Side-chain swaps in a minibinder against THEM4

Our target is the acyl-coenzyme A thioesterase THEM4, from unclassified Elusimicrobiota.

Here is its sequence: MSLHWPQPDWKSVSPFPFTEARRSFTGPAAAHAPVSIRYYRRPDGQLVAVARFQEPSEGAPGQAHGGAILTVLDEALGAAAWLAGHRVMTAKLTTEFRRVVPIGATLLVETRITAVRHRLVFAAGELRGEGGTLFASAQGSFMTLSEAAFARIFRRAQRPAA

And here is the 88-residue minibinder we start from: MSDDELTIYVRQSSDGRLIVVAQNPDGDWFMVALIREENPDGSRTMTLEIVPADSEEEARRKAEEAGGSDSSESPDDSIREFLRFFLF

Structure prediction before any mutation:
């Protein structure tokens, strides 16, 4: 498949303070991570991600599990909030599934922050294929972390492998 | 590895919602709801909600208010792995 992602004028970004050596569902370097995900900013400032759904994300034979799709959209929407300076964790996320995602697919995640109110960041996103085909969409709310809560999470993420 | 353990109680409502009371390694309690629905146009949604609670008792109360009934069934490993992602 000839996909045009990333485009030459997109800039690679790292929206989280986590290293690629972390064990995670969406780790960028692990050959067996359920999803490989990379983040970019478009020239207009929008955060987007290129996500590959790898064999460990399988639900029904040959198809990405709904939980994997939800996880990708959750991470990408959180990444948009973090890149905008909001240190958040998920409070609520609703994902609508429109098309089956085959294992091996590379899809684009588009994100936007729709509102910021008090300690909540609201965001929405879409998982799209070639030609703009919509596979799934999500809307979510993300709660800002206290400085103490962030310090605990950051410390845990830096813990050496046992 | 004991510091990475979740304590999980599973409640399942009569309408098929998955409602979980969980504690992370820091001792924080949560009620977690995972709800699957079908829209009138045939498309499906999955909603995840993560609600902090001050204690196990409060998390259990929130789960009961969400319509869950007690289950003696242990969650399988896929549910445990899923929850670890969102709670840590």
């Amino acid at each position: 498949m000839s996909l045009h992602w990333p485009q030459p004028d997109w800039k690679s970004v790292s929206p989280f303070p986590f290293t690629e050596a972390r064990r995670s569902f969406t780790g960028p370097a692990a050959a067996h991570a359920p999803v490989s995900i990379r983040y970019y900013r478009r020239p207009d400032g929008q955060l987007v991600a290129v996500a590959r759904f790898q064999e460990p994300s399988e639900g029904a034979p040959g198809q990405a599990h709904g939980g994997a799709i939800l996880t990708v959209l959750d991470e990408a929407l959180g990444a948009a909030a973090w890149l905008a300076g909001h240190r958040v964790m998920t409070a609520k996320l609703t994902t609508e599934f429109r098309r089956v995602v085959p294992i091996g697919a590379t899809l684009l995640v588009e994100t936007r922050i729709t509102a910021v109110r008090h300690r909540l960041v609201f965001a929405a996103g879409e998982l799209r294929g070639e030609g703009g085909t919509l596979f799934a969409s999500a809307q979510g709310s993300f709660m800002t972390l206290s400085e103490a809560a962030f310090a605990r999470i950051f410390r845990r993420a830096q813990r050496p492998a046992a | 590895m004991s510091d990475d353990e979740l304590t999980i109680y599973v409640r399942q409502s009569s309408d098929g919602r998955l409602i979980v009371v969980a504690q992370n390694p820091d001792g924080d309690w949560f009620m977690v709801a995972l709800i699957r629905e079908e829209n009138p146009d045939g498309s499906r949604t999955m909603t995840l909600e993560i609600v902090p609670a001050d204690s196990e008792e409060e998390a259990r109360r929130k789960a009961e208010e969400a319509g869950g009934s007690d289950s003696s069934e242990s969650p399988d490993d896929s549910i445990r792995e899923f929850l670890r992602f969102f709670l840590f």

Every structure here is modelled, and every verdict on binding is a prediction drawn from those models, not a measurement.

We begin by making R44Y, M46Y and I50V in the binder, and the variant comes out far behind in the prediction. All three sit on strand 4, and their backbone hydrogen bonds to the target's F97, T95 and A91 survive. But where methionine lay against the target's G66, L70 and F97, tyrosine keeps only F97, and the binder's L48 also leaves L70. A rigid ring may fit poorly where a flexible chain sat, though we cannot separate the swaps. The starting design remains the current lead.

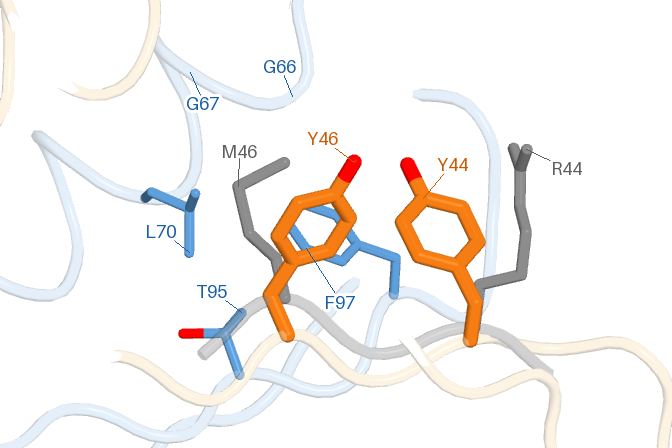
M46Y and R44Y are shown near the target's G66, L70, T95 and F97, with old side chains gray, new ones orange and target residues blue. Only one of the repeated predictions is pictured each time, with dashes for its possible hydrogen bonds; the text counts only contacts that most of the models share.

The next step tries R44S, T45S and F88S, and predicted binding is about unchanged. Position 44 holds the target's F97 through its backbone, which serine can do equally well, and S45 rests against the target's E96 as threonine did. The binder's last residue only grazes the target's R156 either way. We keep the current lead.

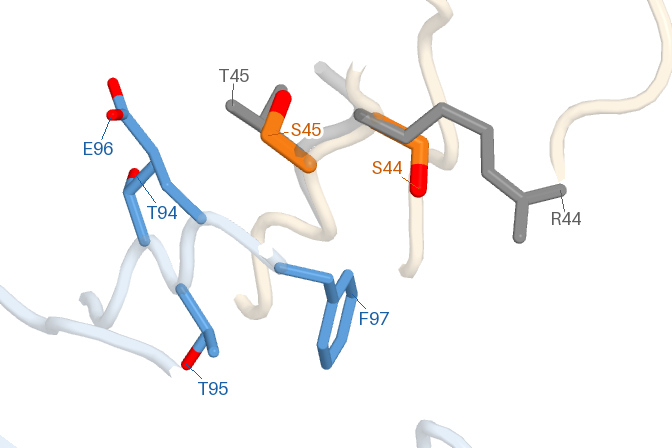
T45S and R44S appear beside the target's T94 through F97.

Now take E49M, F85L and F86S. The prediction puts them level with the current lead. M49 still leans on the target's K92. On helix 2, L85 keeps the target's F25 but loses T71, and S86 gives up phenylalanine's packing against L70 and D74. Meanwhile the binder's F82 settles against the target's T71 and D74, which may compensate. None of this is carried forward.

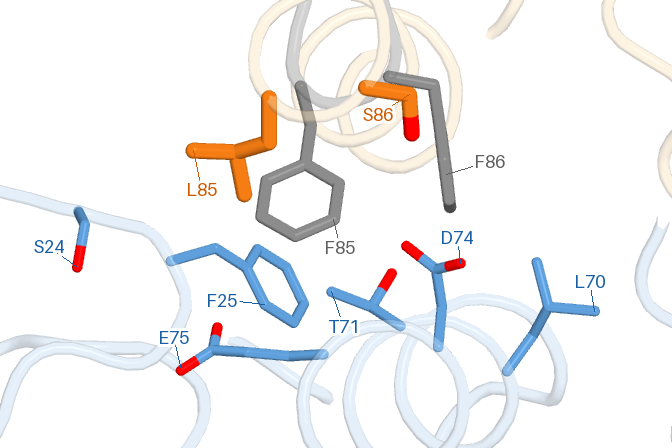
F85L and F86S are drawn with the target's F25, L70, T71 and D74.

With D26E, N39R and F88Q, the predicted stability of the complex hardly moves. The longer acid at loop position 26 keeps a salt bridge to the target's R156 and trades R152 for R159. R39 turns a hydrogen bond with the target's E96 into a salt bridge, and the backbone of Q88 bonds to the target's R156. Attractive as these contacts look, they bring no net gain, and the current lead stands.

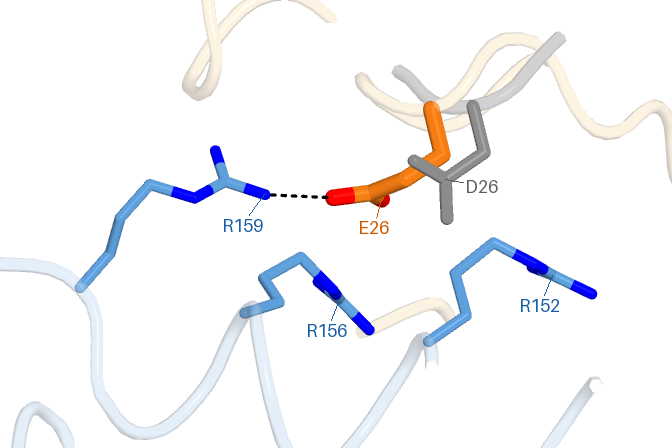
D26E is shown with the target's R152, R156 and R159.

Next come D28Y, M46H and L48D, which are predicted to weaken binding severely. The binder can no longer be placed reliably, so we can reason only from the old contacts. D28 paired with the target's R152, while M46 and L48 both lay against its L70. Removing a charge partner and putting polar groups against a greasy surface could each be costly. We drop all three.

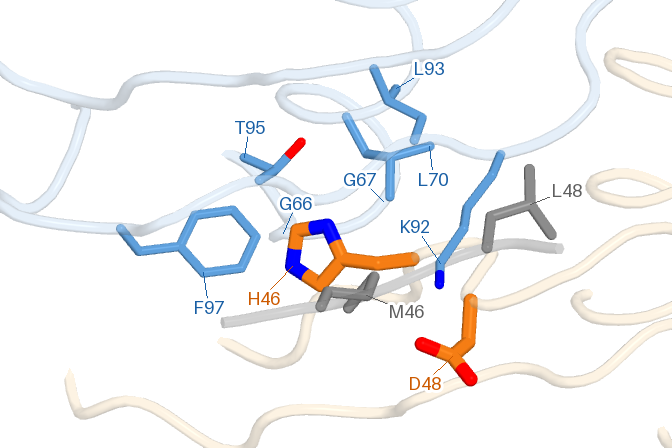
M46H and L48D, laid onto the earlier design's pose, appear near the target's G66, L70, L93 and F97.

What about T47V, F82E and F85E? These fall far behind in the prediction. Valine keeps threonine's packing with the target's K92 and T94 but has no hydroxyl to bond to T94. On helix 2, E82 only brushes the target, and E85 leaves the target's T71 while gaining a hydrogen bond to the backbone of F25. Taking two acids partly out of water is a plausible cost, as is the lost hydroxyl. We stay with the starting design.

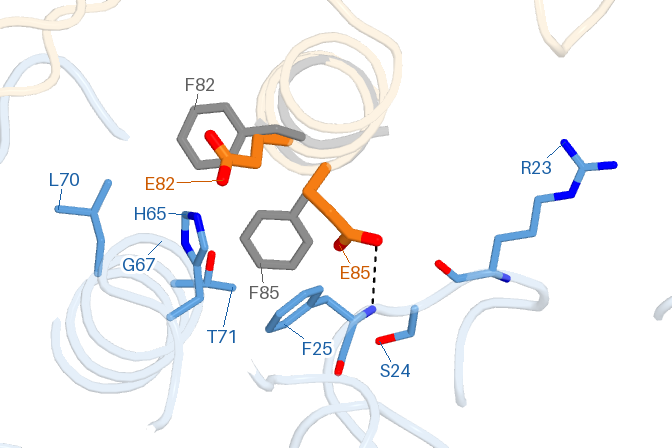
F85E and F82E are shown near the target's F25, H65, G67, L70 and T71.

The following step combines N39R, T45S and F85H, and it is predicted to strengthen binding. R39, on strand 3, replaces a hydrogen bond to the target's E96 with a salt bridge, and S45 stays against that same glutamate. H85 keeps a ring on the target's T71 but lets go of F25. The charge pair is a tempting explanation, yet N39R and T45S have each appeared in a neutral step, so the credit belongs to the combination. This becomes the current lead.

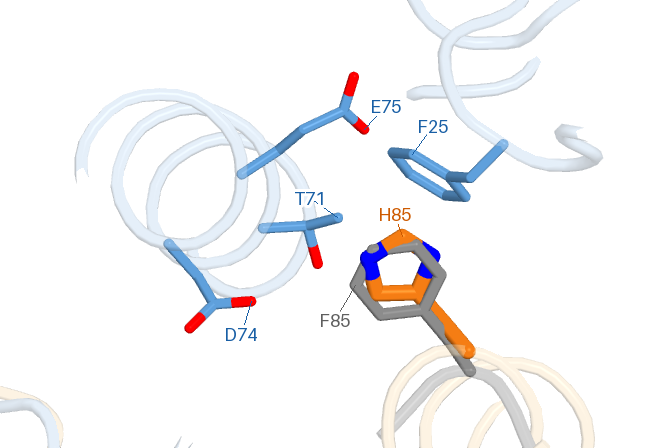
F85H is drawn with the target's F25, T71, D74 and E75.

On that background we try M46E, E49R and I50F, which are predicted to destabilize the complex greatly. The backbone pairing holds, and F50 reaches the target's T90. However, E46 loses the target's G66 and G67 and puts a carboxylate against L70 and F97, while R49 sets a positive charge beside the target's K92. The binder's L48 also slips off the target's L70. Either misplaced charge could contribute, and the swaps are discarded.

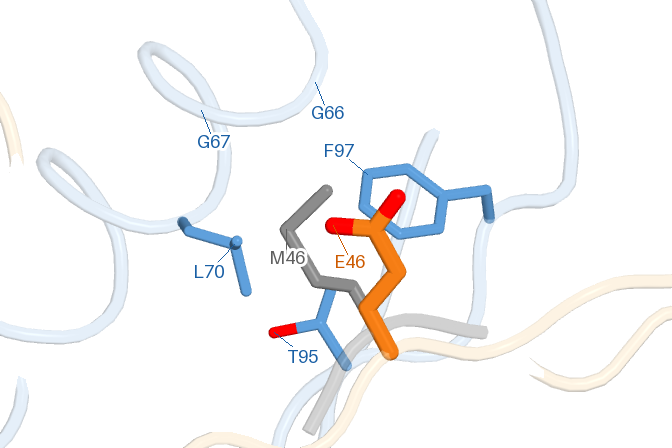
M46E appears among the target's G66, G67, L70, T95 and F97.

Now consider Q12R, A66R and F88M. This variant comes out ahead in the prediction. Position 12, in a loop, and position 66, on helix 1, make no lasting contact with the target before or after. M88 gains a backbone hydrogen bond to the target's R156. Elsewhere, the binder's D4 pairs with the target's R159 and its F30 meets the target's M89, while its E49 leaves K92. These new contacts may help, but they don't tell us which swap is responsible. All three swaps join the current lead.

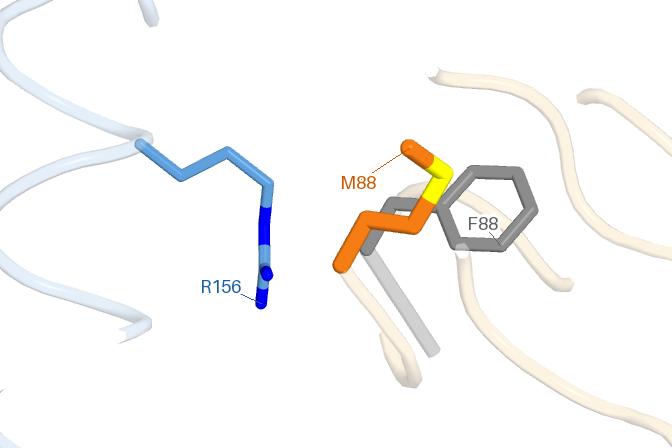
F88M is shown beside the target's R156.

Y9K, R44S and L83V follow, and they leave predicted binding much as it was. Positions 9 and 83 have no steady partner on the target in either form. S44 keeps the backbone bond to the target's F97 without arginine's packing, and the binder's M88 loses its bond to R156. Neither lost contact seems essential, and the current lead is unchanged.

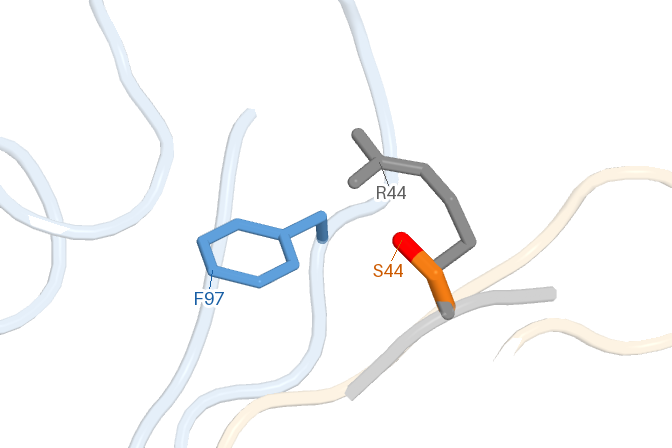
R44S is drawn next to the target's F97.

Our next swaps are D4G, R44K and F82Y, and the result falls behind in the prediction. Glycine cannot make the salt bridge to the target's R159, and K44 retains only the backbone bond to F97. Y82 leaves the target's L70 for F25, H65, G67 and A68, with a hydrogen bond to H65. Apparently, touching more residues need not make up for what is lost. We set these aside.

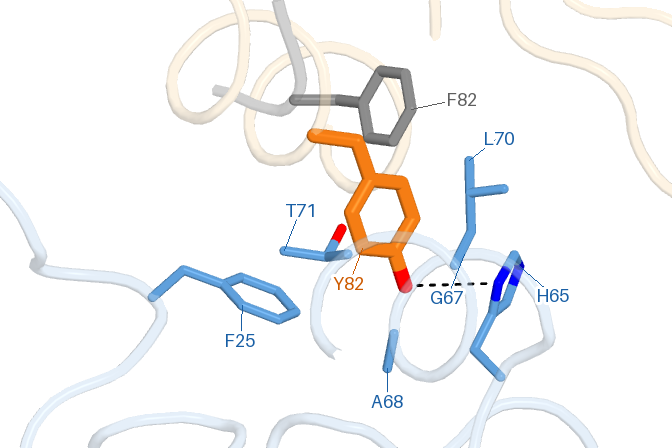
F82Y is shown with the target's F25, H65, G67, A68 and L70.

Then we have R44Y, I50M and H85Y, predicted to weaken binding by a large margin. Y44 preserves the contacts with the target's F97, and Y85 stays on T71 while adding a hydrogen bond to E75. But M50 loses isoleucine's contact with the target's T90, and the binder's D4 and L48 part from the target's R159 and L70. Isoleucine's branched shape suits a strand, so replacing it may unsettle the fit. The current lead stays.

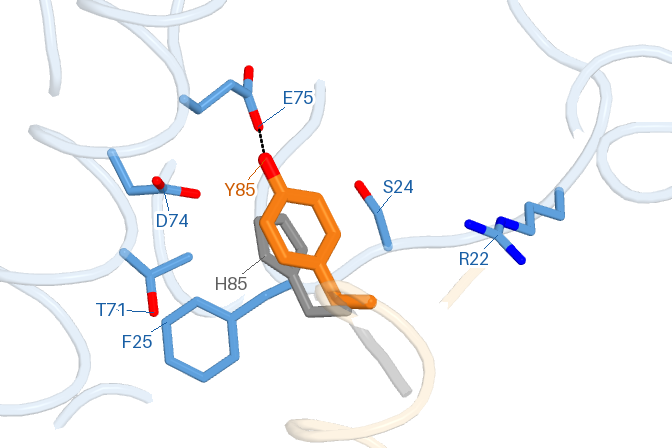
H85Y appears near the target's F25, T71, D74 and E75.

With D26E, R44Y and L48I, the prediction is roughly a tie. E26 keeps the salt bridge to the target's R156, and Y44 still lies against F97, which suggests that this tyrosine alone does not explain the previous loss. I48 keeps its backbone bond and shifts its packing from the target's L70 to L93, so a hydrophobic neighbor remains. The binder's H85 and F86 also pick up the target's D74 and T90, respectively. Nothing is adopted.

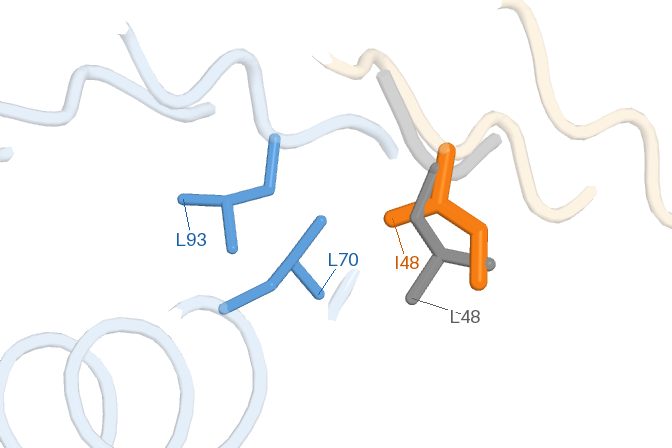
L48I is shown with the target's L70 and L93.

Let's turn to R44W, S45R and L87V. Together they are predicted to destabilize the complex. Tryptophan keeps the target's F97 and reaches G66, while R45 touches the target's T94 and forms a salt bridge with E96. V87 loses just a glancing contact with the target's R156. The contacts don't explain this result, and we keep the current lead.

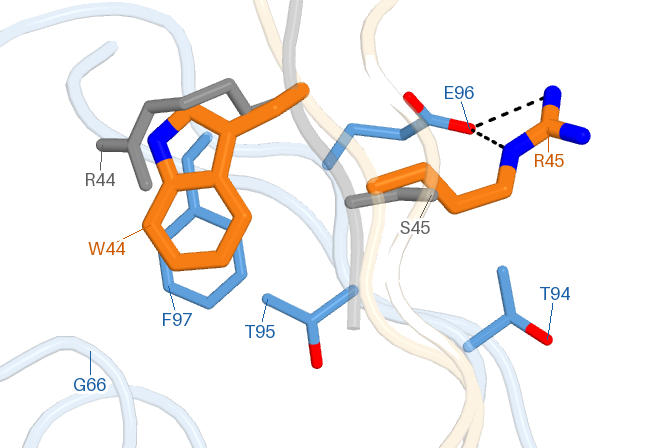
R44W and S45R are drawn near the target's G66, T94, E96 and F97.

The step with D4N, D26E and F30I lands far behind in the prediction. Neutral N4 loses the target's R159, and E26 takes up that arginine while abandoning R152 and R156. On strand 3, I30 no longer meets the target's M89 as phenylalanine did. Since D26E has appeared in neutral steps, suspicion falls on positions 4 and 30, or on the combination. The swaps are left behind.

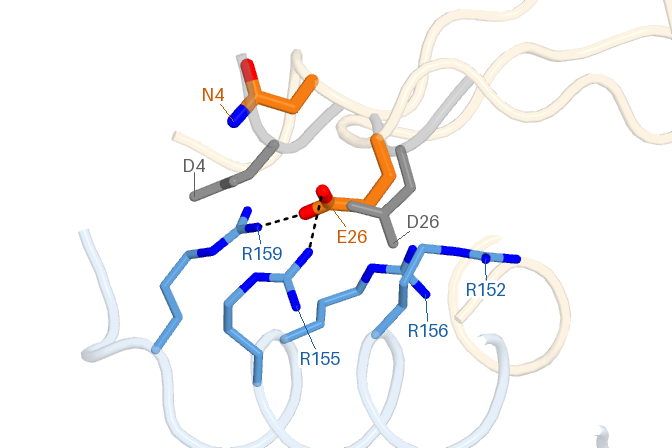
D26E and D4N appear with the target's R152, R155, R156 and R159.

Next are D26E, R39H and R44Q, which make little difference to predicted binding. E26 touches the target's R156 without a salt bridge, H39 scarcely reaches E96, and Q44 keeps only the backbone bond to F97. So these charge pairs seem dispensable here, which cautions us against crediting R39 alone for the earlier gain. The current lead holds.

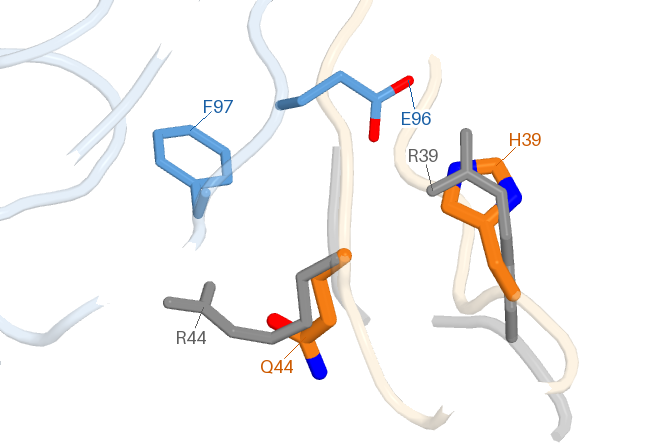
R44Q and R39H are shown beside the target's E96 and F97.

Now try S45I, I50T and L87Q. They are predicted to weaken binding. I45 still rests on the target's E96, and Q87 loses a faint touch on R156. T50 exchanges packing against the target's T90 for a hydrogen bond to its backbone. The binder also shifts, losing its salt bridges to the target's R156 and R159 and its contact with M89. Its S43 now bonds to the target's E96, and its D41 pairs with R98 but approaches the like charge of E96. That rearrangement may be the cost, and the swaps are not kept.

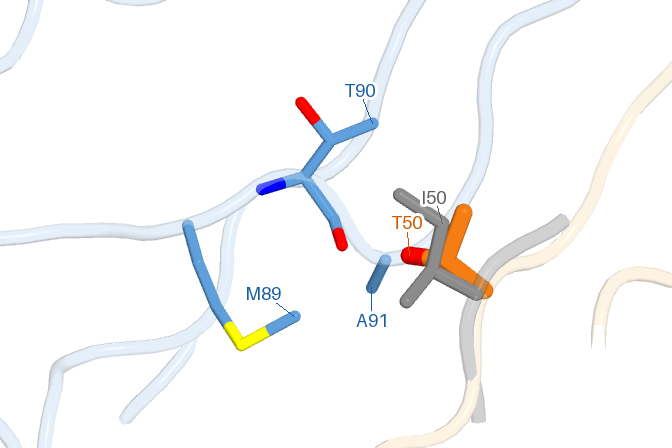
I50T is drawn with the target's M89, T90 and A91.

The best design overall therefore carries N39R, T45S and F85H, together with Q12R, A66R and F88M. It comes out ahead of the start in the prediction, and its interface is modelled with confidence.

Here is its sequence: MSDDELTIYVRRSSDGRLIVVAQNPDGDWFMVALIREERPDGSRSMTLEIVPADSEEEARRKAEERGGSDSSESPDDSIREFLRHFLM

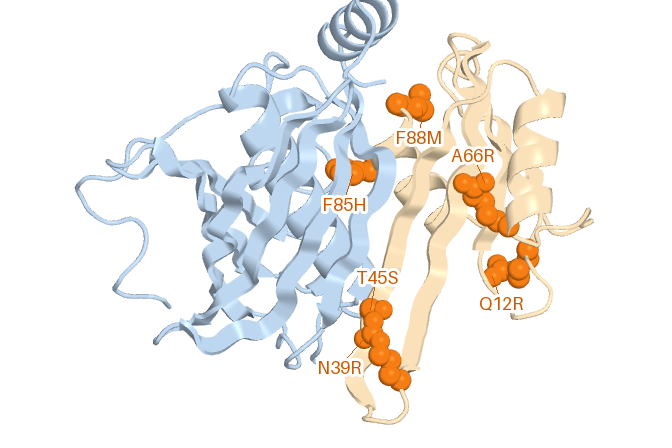
The whole final complex is shown with the target pale blue, the binder pale orange and the side chains that differ from the start as orange spheres.

So what does this target want? Because the swaps came in groups, preferences at single positions are inferences. The predictions favor a binder strand whose positions 44, 46, 48 and 50 pair, backbone to backbone, with the target's F97, T95, L93 and A91. They favor flexible, nonpolar methionine at 46, leucine or isoleucine at 48, and isoleucine at 50. Every step that changes 46 or 50 falls behind, whereas 44 accepts small, polar or aromatic side chains.

Around that strand, the predictions favor rings on helix 2, with phenylalanine at 82 and 86 and histidine at 85 covering the target's L70, T71 and D74, although 85 and 86 can shrink when F82 remains. They also favor phenylalanine at 30 against the target's M89, and acids at 4, 26 and 28 facing its R159, R156 and R152. Once the binder's D4 has its salt bridge, every step that loses it falls behind, while arginine at 39 suits the target's E96 but appears optional. What the predictions warn against is acid facing the hydrophobic patch around the target's L70, a ring at binder position 46, and trusting an added hydrogen bond or salt bridge to pay for lost packing.